Student: What is the target, and where does the binder sit?

Tutor: It is Elongin-B from Ecdysozoa, a ubiquitin-like partner of Elongin-C. The site covers an exposed strand, a neighboring helix and loops, including a proline-rich tail.

Student: Here is the target sequence: MDVFLMVRRKKLSIFTDCKDNTSVFELKKIIEGILKVPPENQQLFNKDNILMEDDKSLAEYGLTSIVAKAQCPATVGLAIRMDNGEFEPLEITPLSSPPDLPYVMKSQETNGQEQTS

And here is the starting minibinder: SAIERLFLALFFPIVPAVKQGDEVPRMSIYHLFSKYSLREFKRMKRAGESLNFTDKISIEMKKLTLDVLDELIKENN

Predicted structure:
Amino acid sequence: MDVFLMVRRKKLSIFTDCKDNTSVFELKKIIEGILKVPPENQQLFNKDNILMEDDKSLAEYGLTSIVAKAQCPATVGLAIRMDNGEFEPLEITPLSSPPDLPYVMKSQETNGQEQTS
Amino acid sequence: SAIERLFLALFFPIVPAVKQGDEVPRMSIYHLFSKYSLREFKRMKRAGESLNFTDKISIEMKKLTLDVLDELIKENN
Repeated sequence: MDVFLMVRRKKLSIFTDCKDNTSVFELKKIIEGILKVPPENQQLFNKDNILMEDDKSLAEYGLTSIVAKAQCPATVGLAIRMDNGEFEPLEITPLSSPPDLPYVMKSQETNGQEQTS
Repeated sequence: SAIERLFLALFFPIVPAVKQGDEVPRMSIYHLFSKYSLREFKRMKRAGESLNFTDKISIEMKKLTLDVLDELIKENN
């Protein structure tokens, strides 16, 4: 089953997908392919800011295909190890509003459905 | 169609991240779309070409995503 993720770090967003039986370490390898940061220099956090362990699956942290849809991906926090050997603090800006459809598509659907409101 | 809905589902979450000021790497977009077939790349490209956006960021991200799909089409031809 496909699990769609938005991996977020400060002002960086990465969109990817995997399987719910994918391990946290395997997700770190995917991120390494995109960001060139090795897994030992990554910390990943689920939506509750729980630090995820390498040998566990994404599903064990609530990241399942039921929750993480393509159009509504689940958020994973990313912290990267600094030059001093310590991990940076997890700093991501939450999305404050749900995404809307594009104006053209929203107008067409809304005009057909909201003429009474 | 199912492929047109898939394109929109994959594309839709990217725009709010960019509007919020986030960087979304081109390699992330490439990785996201690379799992499909040549036929699916072509259909997703047509779906994207049929969408008209009015805001600058959506227009730019559509262009980038279509460029990624063109690259995938070329590589799998």

How are changes judged?

Tutor: Every structure and effect comes from comparing computed models of the interface, so nothing here is measured. Each round alters the best design so far, the template.

Student: What does P13N/D67S do?

Tutor: It is predicted to bind better and becomes the template. The binder's Pro13 lay against target Phe15, Gln71 and Pro73. Asn13 gives up Gln71 but hydrogen-bonds to the backbone of Ala70, which proline cannot do. That plausibly helps, as position 67 has no steady contact, but the changes aren't separated. The pose also shifts, costing hydrogen bonds from binder Ser28 and His31.

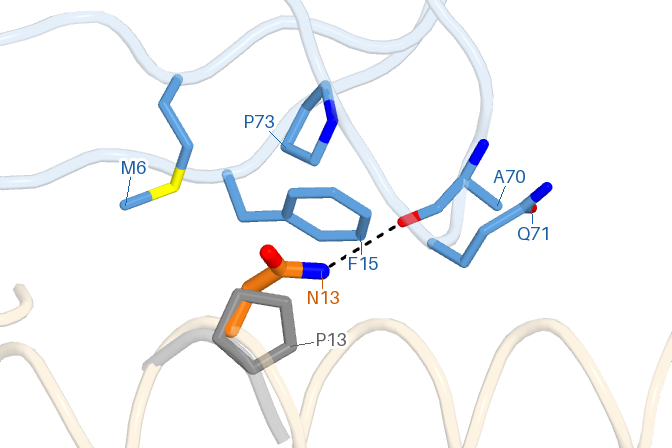
P13N near target Phe15, Ala70, Gln71 and Pro73, with the old side chain gray, the new one orange and target residues blue. These views use one predicted model apiece and draw its polar contacts as dashes; some don't hold up in repeat predictions, and the text doesn't count them.

Student: And F11Y/N13T?

Tutor: That comes out far behind in the prediction, with no reliable placement of the binder. In the template, binder Phe11 touches target Met105. Tyrosine adds a hydroxyl there, while the shorter threonine may not reach target Ala70 as Asn13 does. Either could be responsible.

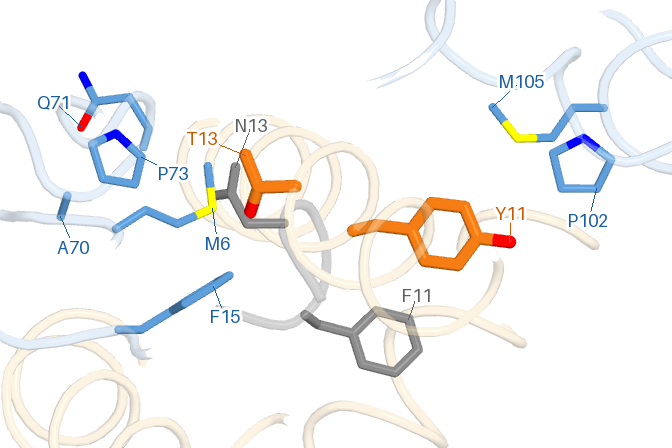
N13T and F11Y near target Phe15, Ala70, Pro73 and Met105.

Student: How about F11I/P25E?

Tutor: The calculation strongly disfavors it and finds no dependable pose. Binder Pro25 rests on target Leu12, Ile14 and Ile34, a greasy patch that probably suits a charged glutamate poorly. The aromatic ring at binder position 11 disappears too, so the cause is uncertain.

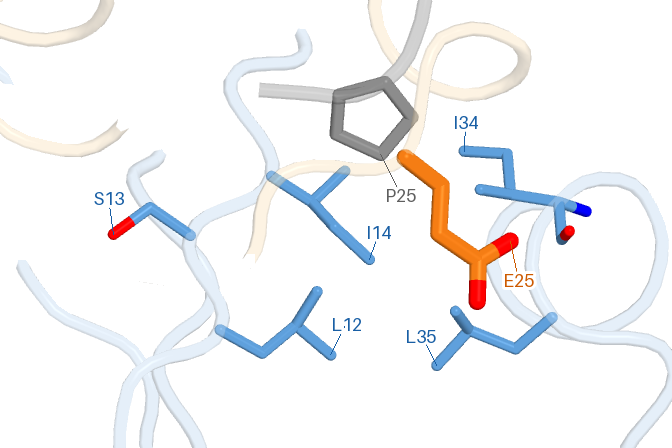
P25E beside target Leu12, Ile14 and Ile34.

Student: What happens with D22P/L51R?

Tutor: It is predicted to bind far worse, and its position is unresolved. Binder Asp22, in a loop, forms a salt bridge with target Arg8, touches Lys11 and hydrogen-bonds to Ser13. Proline offers neither the charge nor a polar side chain. Binder Leu51 has no steady contact, making Asp22's loss the likelier cause.

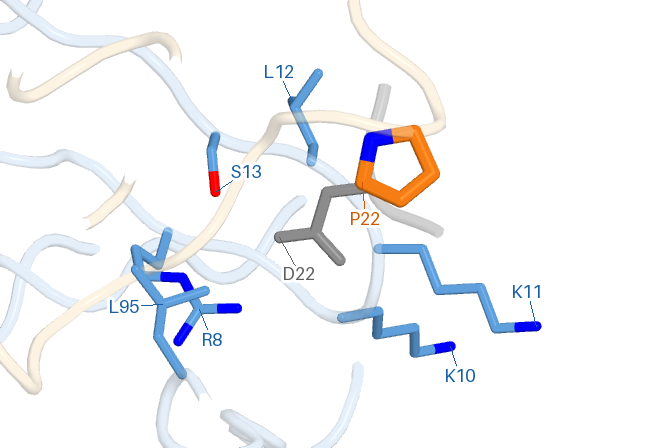
D22P near target Arg8, Lys11 and Ser13.

Student: D22E/L32R keeps the negative charge. How does it fare?

Tutor: It falls far behind in the prediction, without a trustworthy pose. Glutamate is longer than aspartate and may fit poorly between target Arg8 and Ser13. But binder Leu32, which lies on target Phe15, Thr16 and Asp17, also becomes long and charged, so I can't separate the effects.

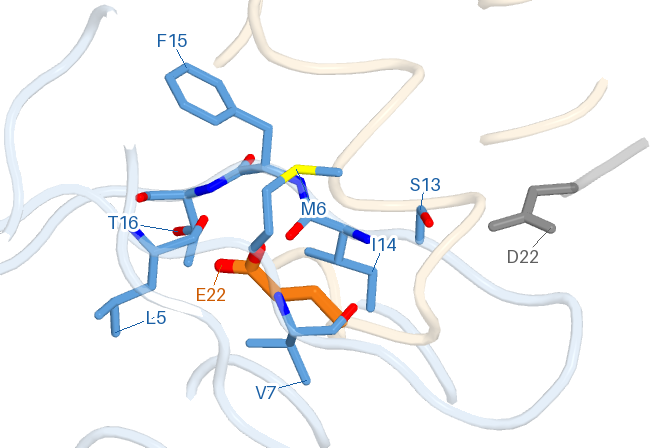
D22E with target Ser13, Ile14, Phe15 and Thr16.

Student: What about L6M/P25A?

Tutor: This pair is heavily disfavored by the calculation, and the binder finds no settled place. Its Leu6 touches target Phe4, and methionine is more flexible. Alanine at 25 offers less surface to target Leu12, Ile14 and Ile34, and may loosen a loop that proline stiffens.

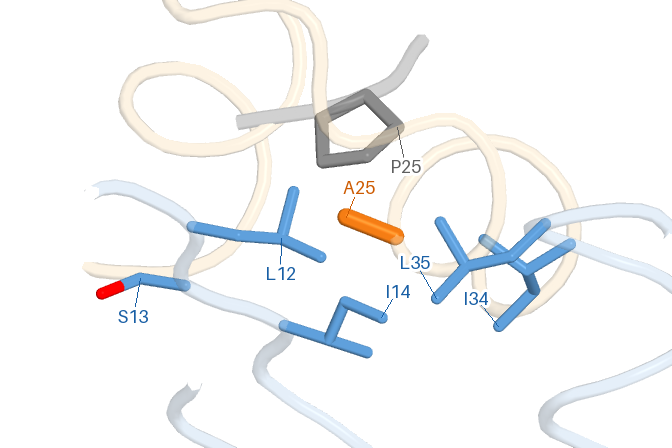
P25A beside target Leu12, Ile14 and Ile34.

Student: And D22N/D55E?

Tutor: Predicted binding is far worse, with no credible arrangement of the complex. Asparagine has roughly aspartate's shape but cannot form the salt bridge to target Arg8. Since binder Asp55 has no steady contact and its replacement is mild, I infer that the charge at 22 matters.

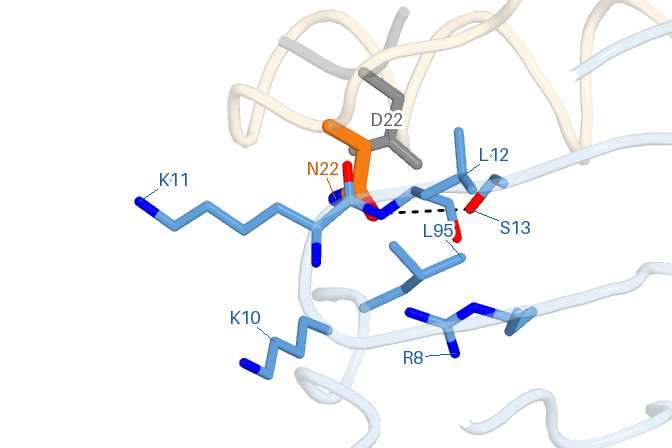
D22N near target Arg8, Lys11 and Ser13.

Student: What comes of V24Y/M27L?

Tutor: It comes out far behind in the prediction, which cannot place it reliably. Binder Val24 only grazes target Ser13, and Met27 lies against target Ile34. Tyrosine might crowd the strand, or branched leucine might fit less well than pliable methionine.

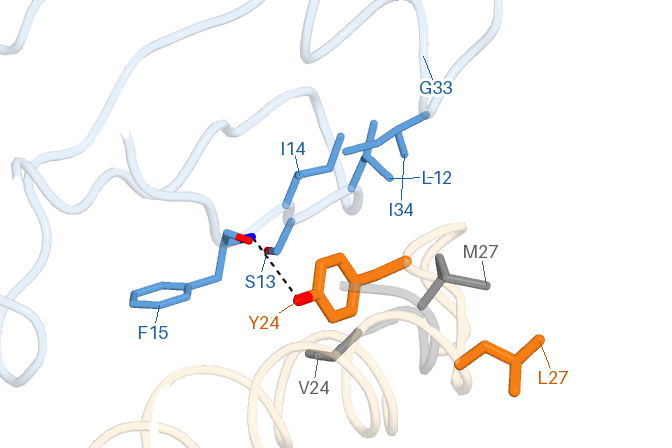
V24Y and M27L near target Ser13, Phe15 and Ile34.

Student: How does D22V/L51S do?

Tutor: The calculation disfavors it sharply, leaving the pose uncertain. Valine's side chain can neither pair with target Arg8 nor hydrogen-bond to Ser13. Each replacement of binder Asp22 has come with another change, but together they suggest this spot wants a short acidic residue.

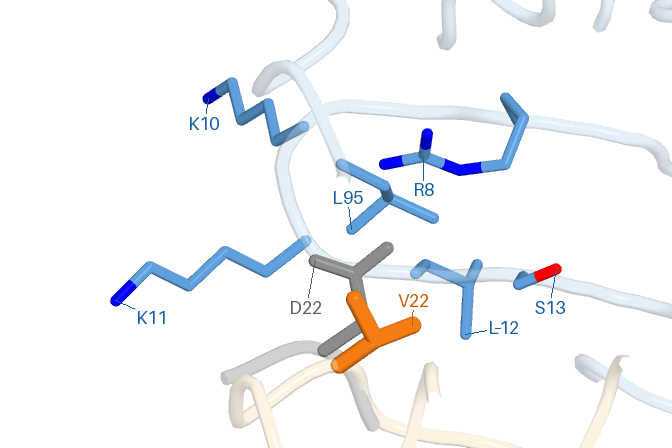
D22V near target Arg8, Lys11 and Ser13.

Student: What does F12I/N52H give?

Tutor: It comes out ahead in the prediction, and both changes join the template. Binder Phe12 lay on target Met105, whereas Ile12 just brushes Gln71 and Pro99. Position 52 has no steady contact before or after. The pose shifts, and binder Gln20 gains a hydrogen bond to the backbone of target Thr93. That may contribute, but the changed residues' own contacts don't explain the gain.

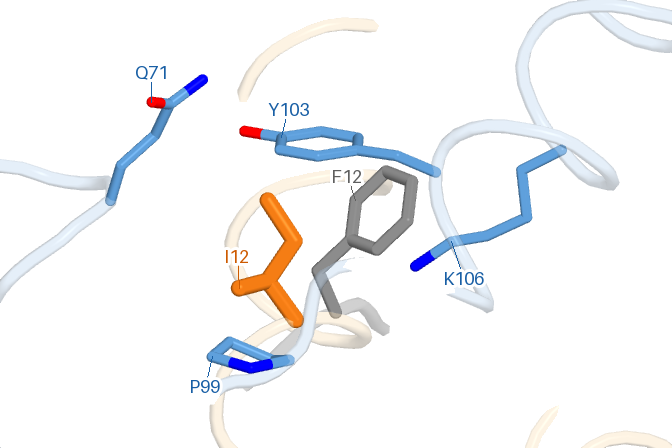
F12I near target Gln71 and Pro99.

Student: And F11H/M27F?

Tutor: It is predicted to bind far worse, with no convincing pose. Binder Phe11 has no steady target contact in this template, though a polar histidine could disturb the binder's own packing. At 27, a rigid ring may fit target Ile34 less well than methionine does.

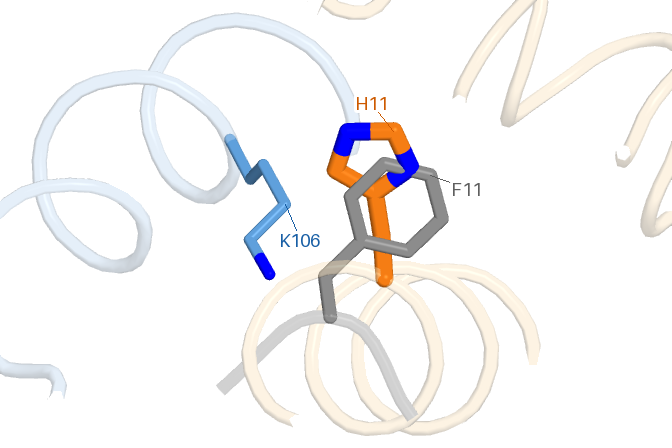
F11H near target Lys106.

Student: What about I12F/E23Y?

Tutor: The calculation puts it far behind and gives no firm placement. Binder Glu23 pairs its backbone with target Lys11 and Ser13, like an added strand. Tyrosine has the same backbone atoms, but might alter the loop's shape. Phenylalanine at 12 was present in earlier templates, so I lean toward E23Y as the cause.

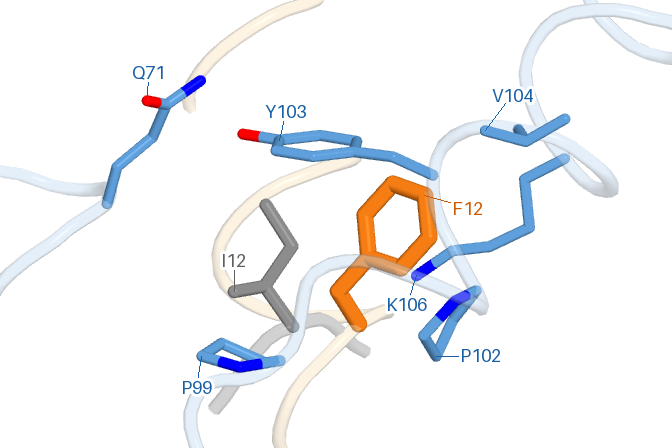
I12F near target Gln71, Pro99 and Pro102.

Student: How does L8I/L10F turn out?

Tutor: Predicted binding is about the same, so the template stays. Binder Ile8 reaches target Met105, where Leu8 had no steady contact, and Phe10 lies on target Phe15 as Leu10 did. These hydrophobic swaps seem tolerated, but extra contacts don't guarantee a gain.

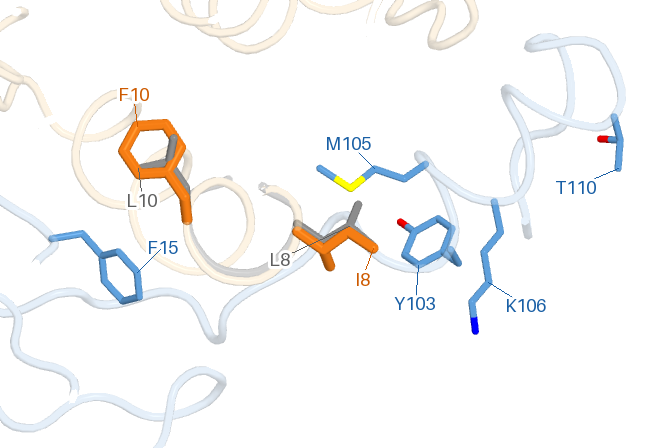
L8I and L10F near target Phe15 and Met105.

Student: And L6H/R43I?

Tutor: It is strongly disfavored by the calculation. Binder His6 still touches target Phe4, as Leu6 did, and position 43 has no steady contact either way. The pose shifts, moving binder Ala9 and Leu10 off target Phe15 toward Gln71 and Phe4, respectively. Polar histidine may suit Phe4 less well, but the contacts don't account for so large a drop.

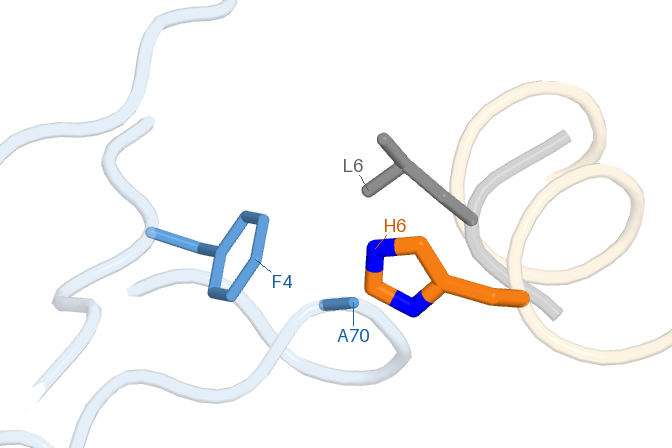
L6H near target Phe4 and Ala70.

Student: What happens with I12F/P16N?

Tutor: It is predicted to bind better and becomes the template. Binder Ile12 only skimmed target Gln71 and Pro99, while the restored Phe12 packs against Leu101 and Met105. Binder Pro16 touched target Pro99; Asn16 touches Pro98 and hydrogen-bonds to the backbone of Ser96. The pose shifts, and binder Gln20 loses its bond to target Thr93. Both changes plausibly help hold the tail, though neither is isolated.

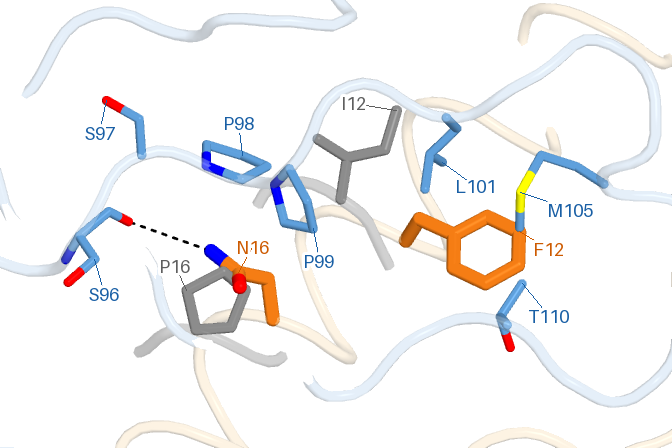
P16N and I12F near target Ser96, Pro98, Leu101 and Met105.

Student: How about N16Q/L32V?

Tutor: It comes out level in the prediction and isn't kept. Binder Gln16 touches target Pro99 in place of Asn16's contacts with Ser96 and Pro98, while Val32 keeps Leu32's packing on target Phe15 and Thr16. Binder Asn13 gains a bond to the backbone of target Gln71, which may compensate. The bond from 16 to Ser96 therefore looks dispensable.

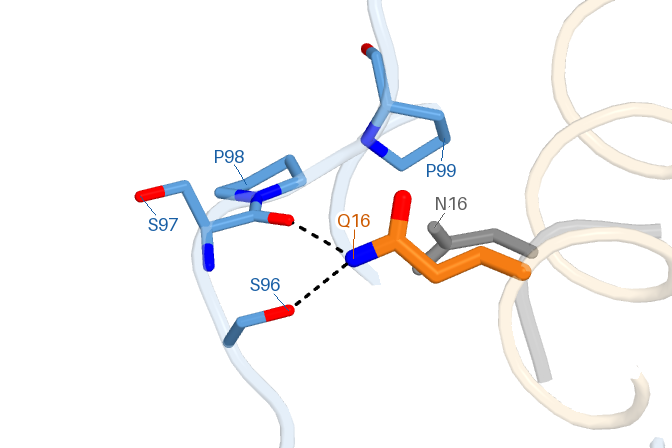
N16Q beside target Ser96, Pro98 and Pro99.

Student: And L32V/F53Q?

Tutor: The calculation sees little difference, so the template stands. Binder Val32 again covers target Phe15 and Thr16, suggesting a smaller hydrophobic residue suffices. Binder Gln53 makes only glancing contact with target Gln108, where Phe53 had no steady contact.

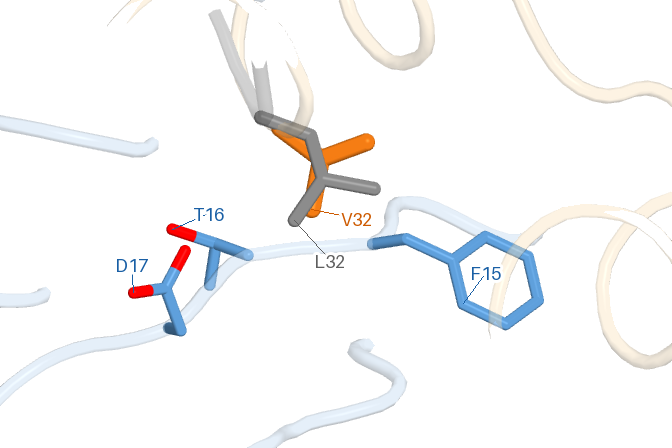
L32V beside target Phe15, Thr16 and Asp17.

Student: What does I14T/V24I do?

Tutor: It is predicted to bind far worse. Binder Ile14 and Val24 both packed on target Phe15. Thr14 hardly reaches that ring, and Ile24 sits on target Ser13 instead. The pose shifts, and binder Ser28 loses its hydrogen bond to Phe15's backbone. Poorer coverage around Phe15 is a likely cause, even though binder Leu10 moves onto it.

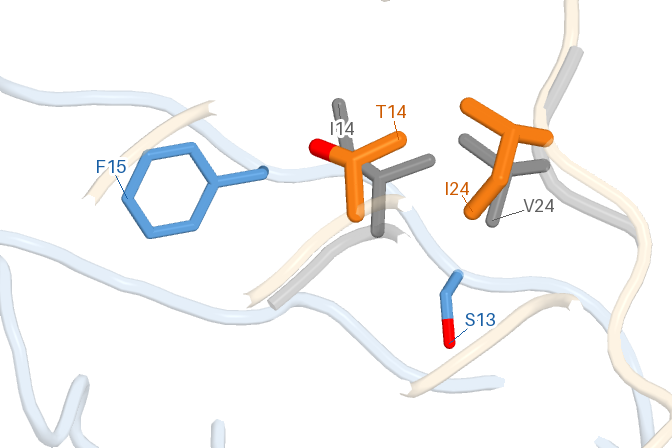
V24I and I14T near target Ser13 and Phe15.

Student: Which design is best overall?

Tutor: The template from I12F/P16N. It carries P13N/P16N/N52H/D67S relative to the start and is predicted to bind far better, with a confidently modelled interface. Its sequence is: SAIERLFLALFFNIVNAVKQGDEVPRMSIYHLFSKYSLREFKRMKRAGESLHFTDKISIEMKKLTLSVLDELIKENN

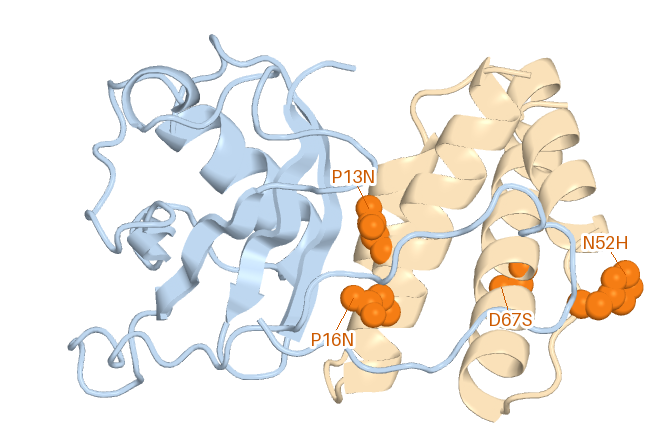
The whole final complex, with the target pale blue, the binder pale orange and side chains that differ from the start as orange spheres.

Student: So what does this target want from a binder?

Tutor: The predictions favor nonpolar cover for target Phe15, supplied by binder Ile14, Ala17, Val24 and leucine or valine at 32. They favor a short acid at 22 facing target Arg8 and Ser13, followed by a loop whose backbone pairs with the strand. Binder Pro25 and Met27 meet hydrophobic target Leu12 and Ile34, and Leu6 and Leu10 meet Phe4. Binder Ser28, His31 and Lys35 add polar links to target Phe15's backbone, Thr16 and Asp17, though those positions went untested.

In the first helix, the favored design has amides in place of prolines at 13 and 16, bonding to the target's backbone, with Phe12 against the tail. The predictions argue against replacing binder Asp22, Glu23, Pro25, Met27 or Phe11, and against polar residues at 6 or 14 or arginine at 32. Because changes always came in pairs, each of these preferences remains an inference.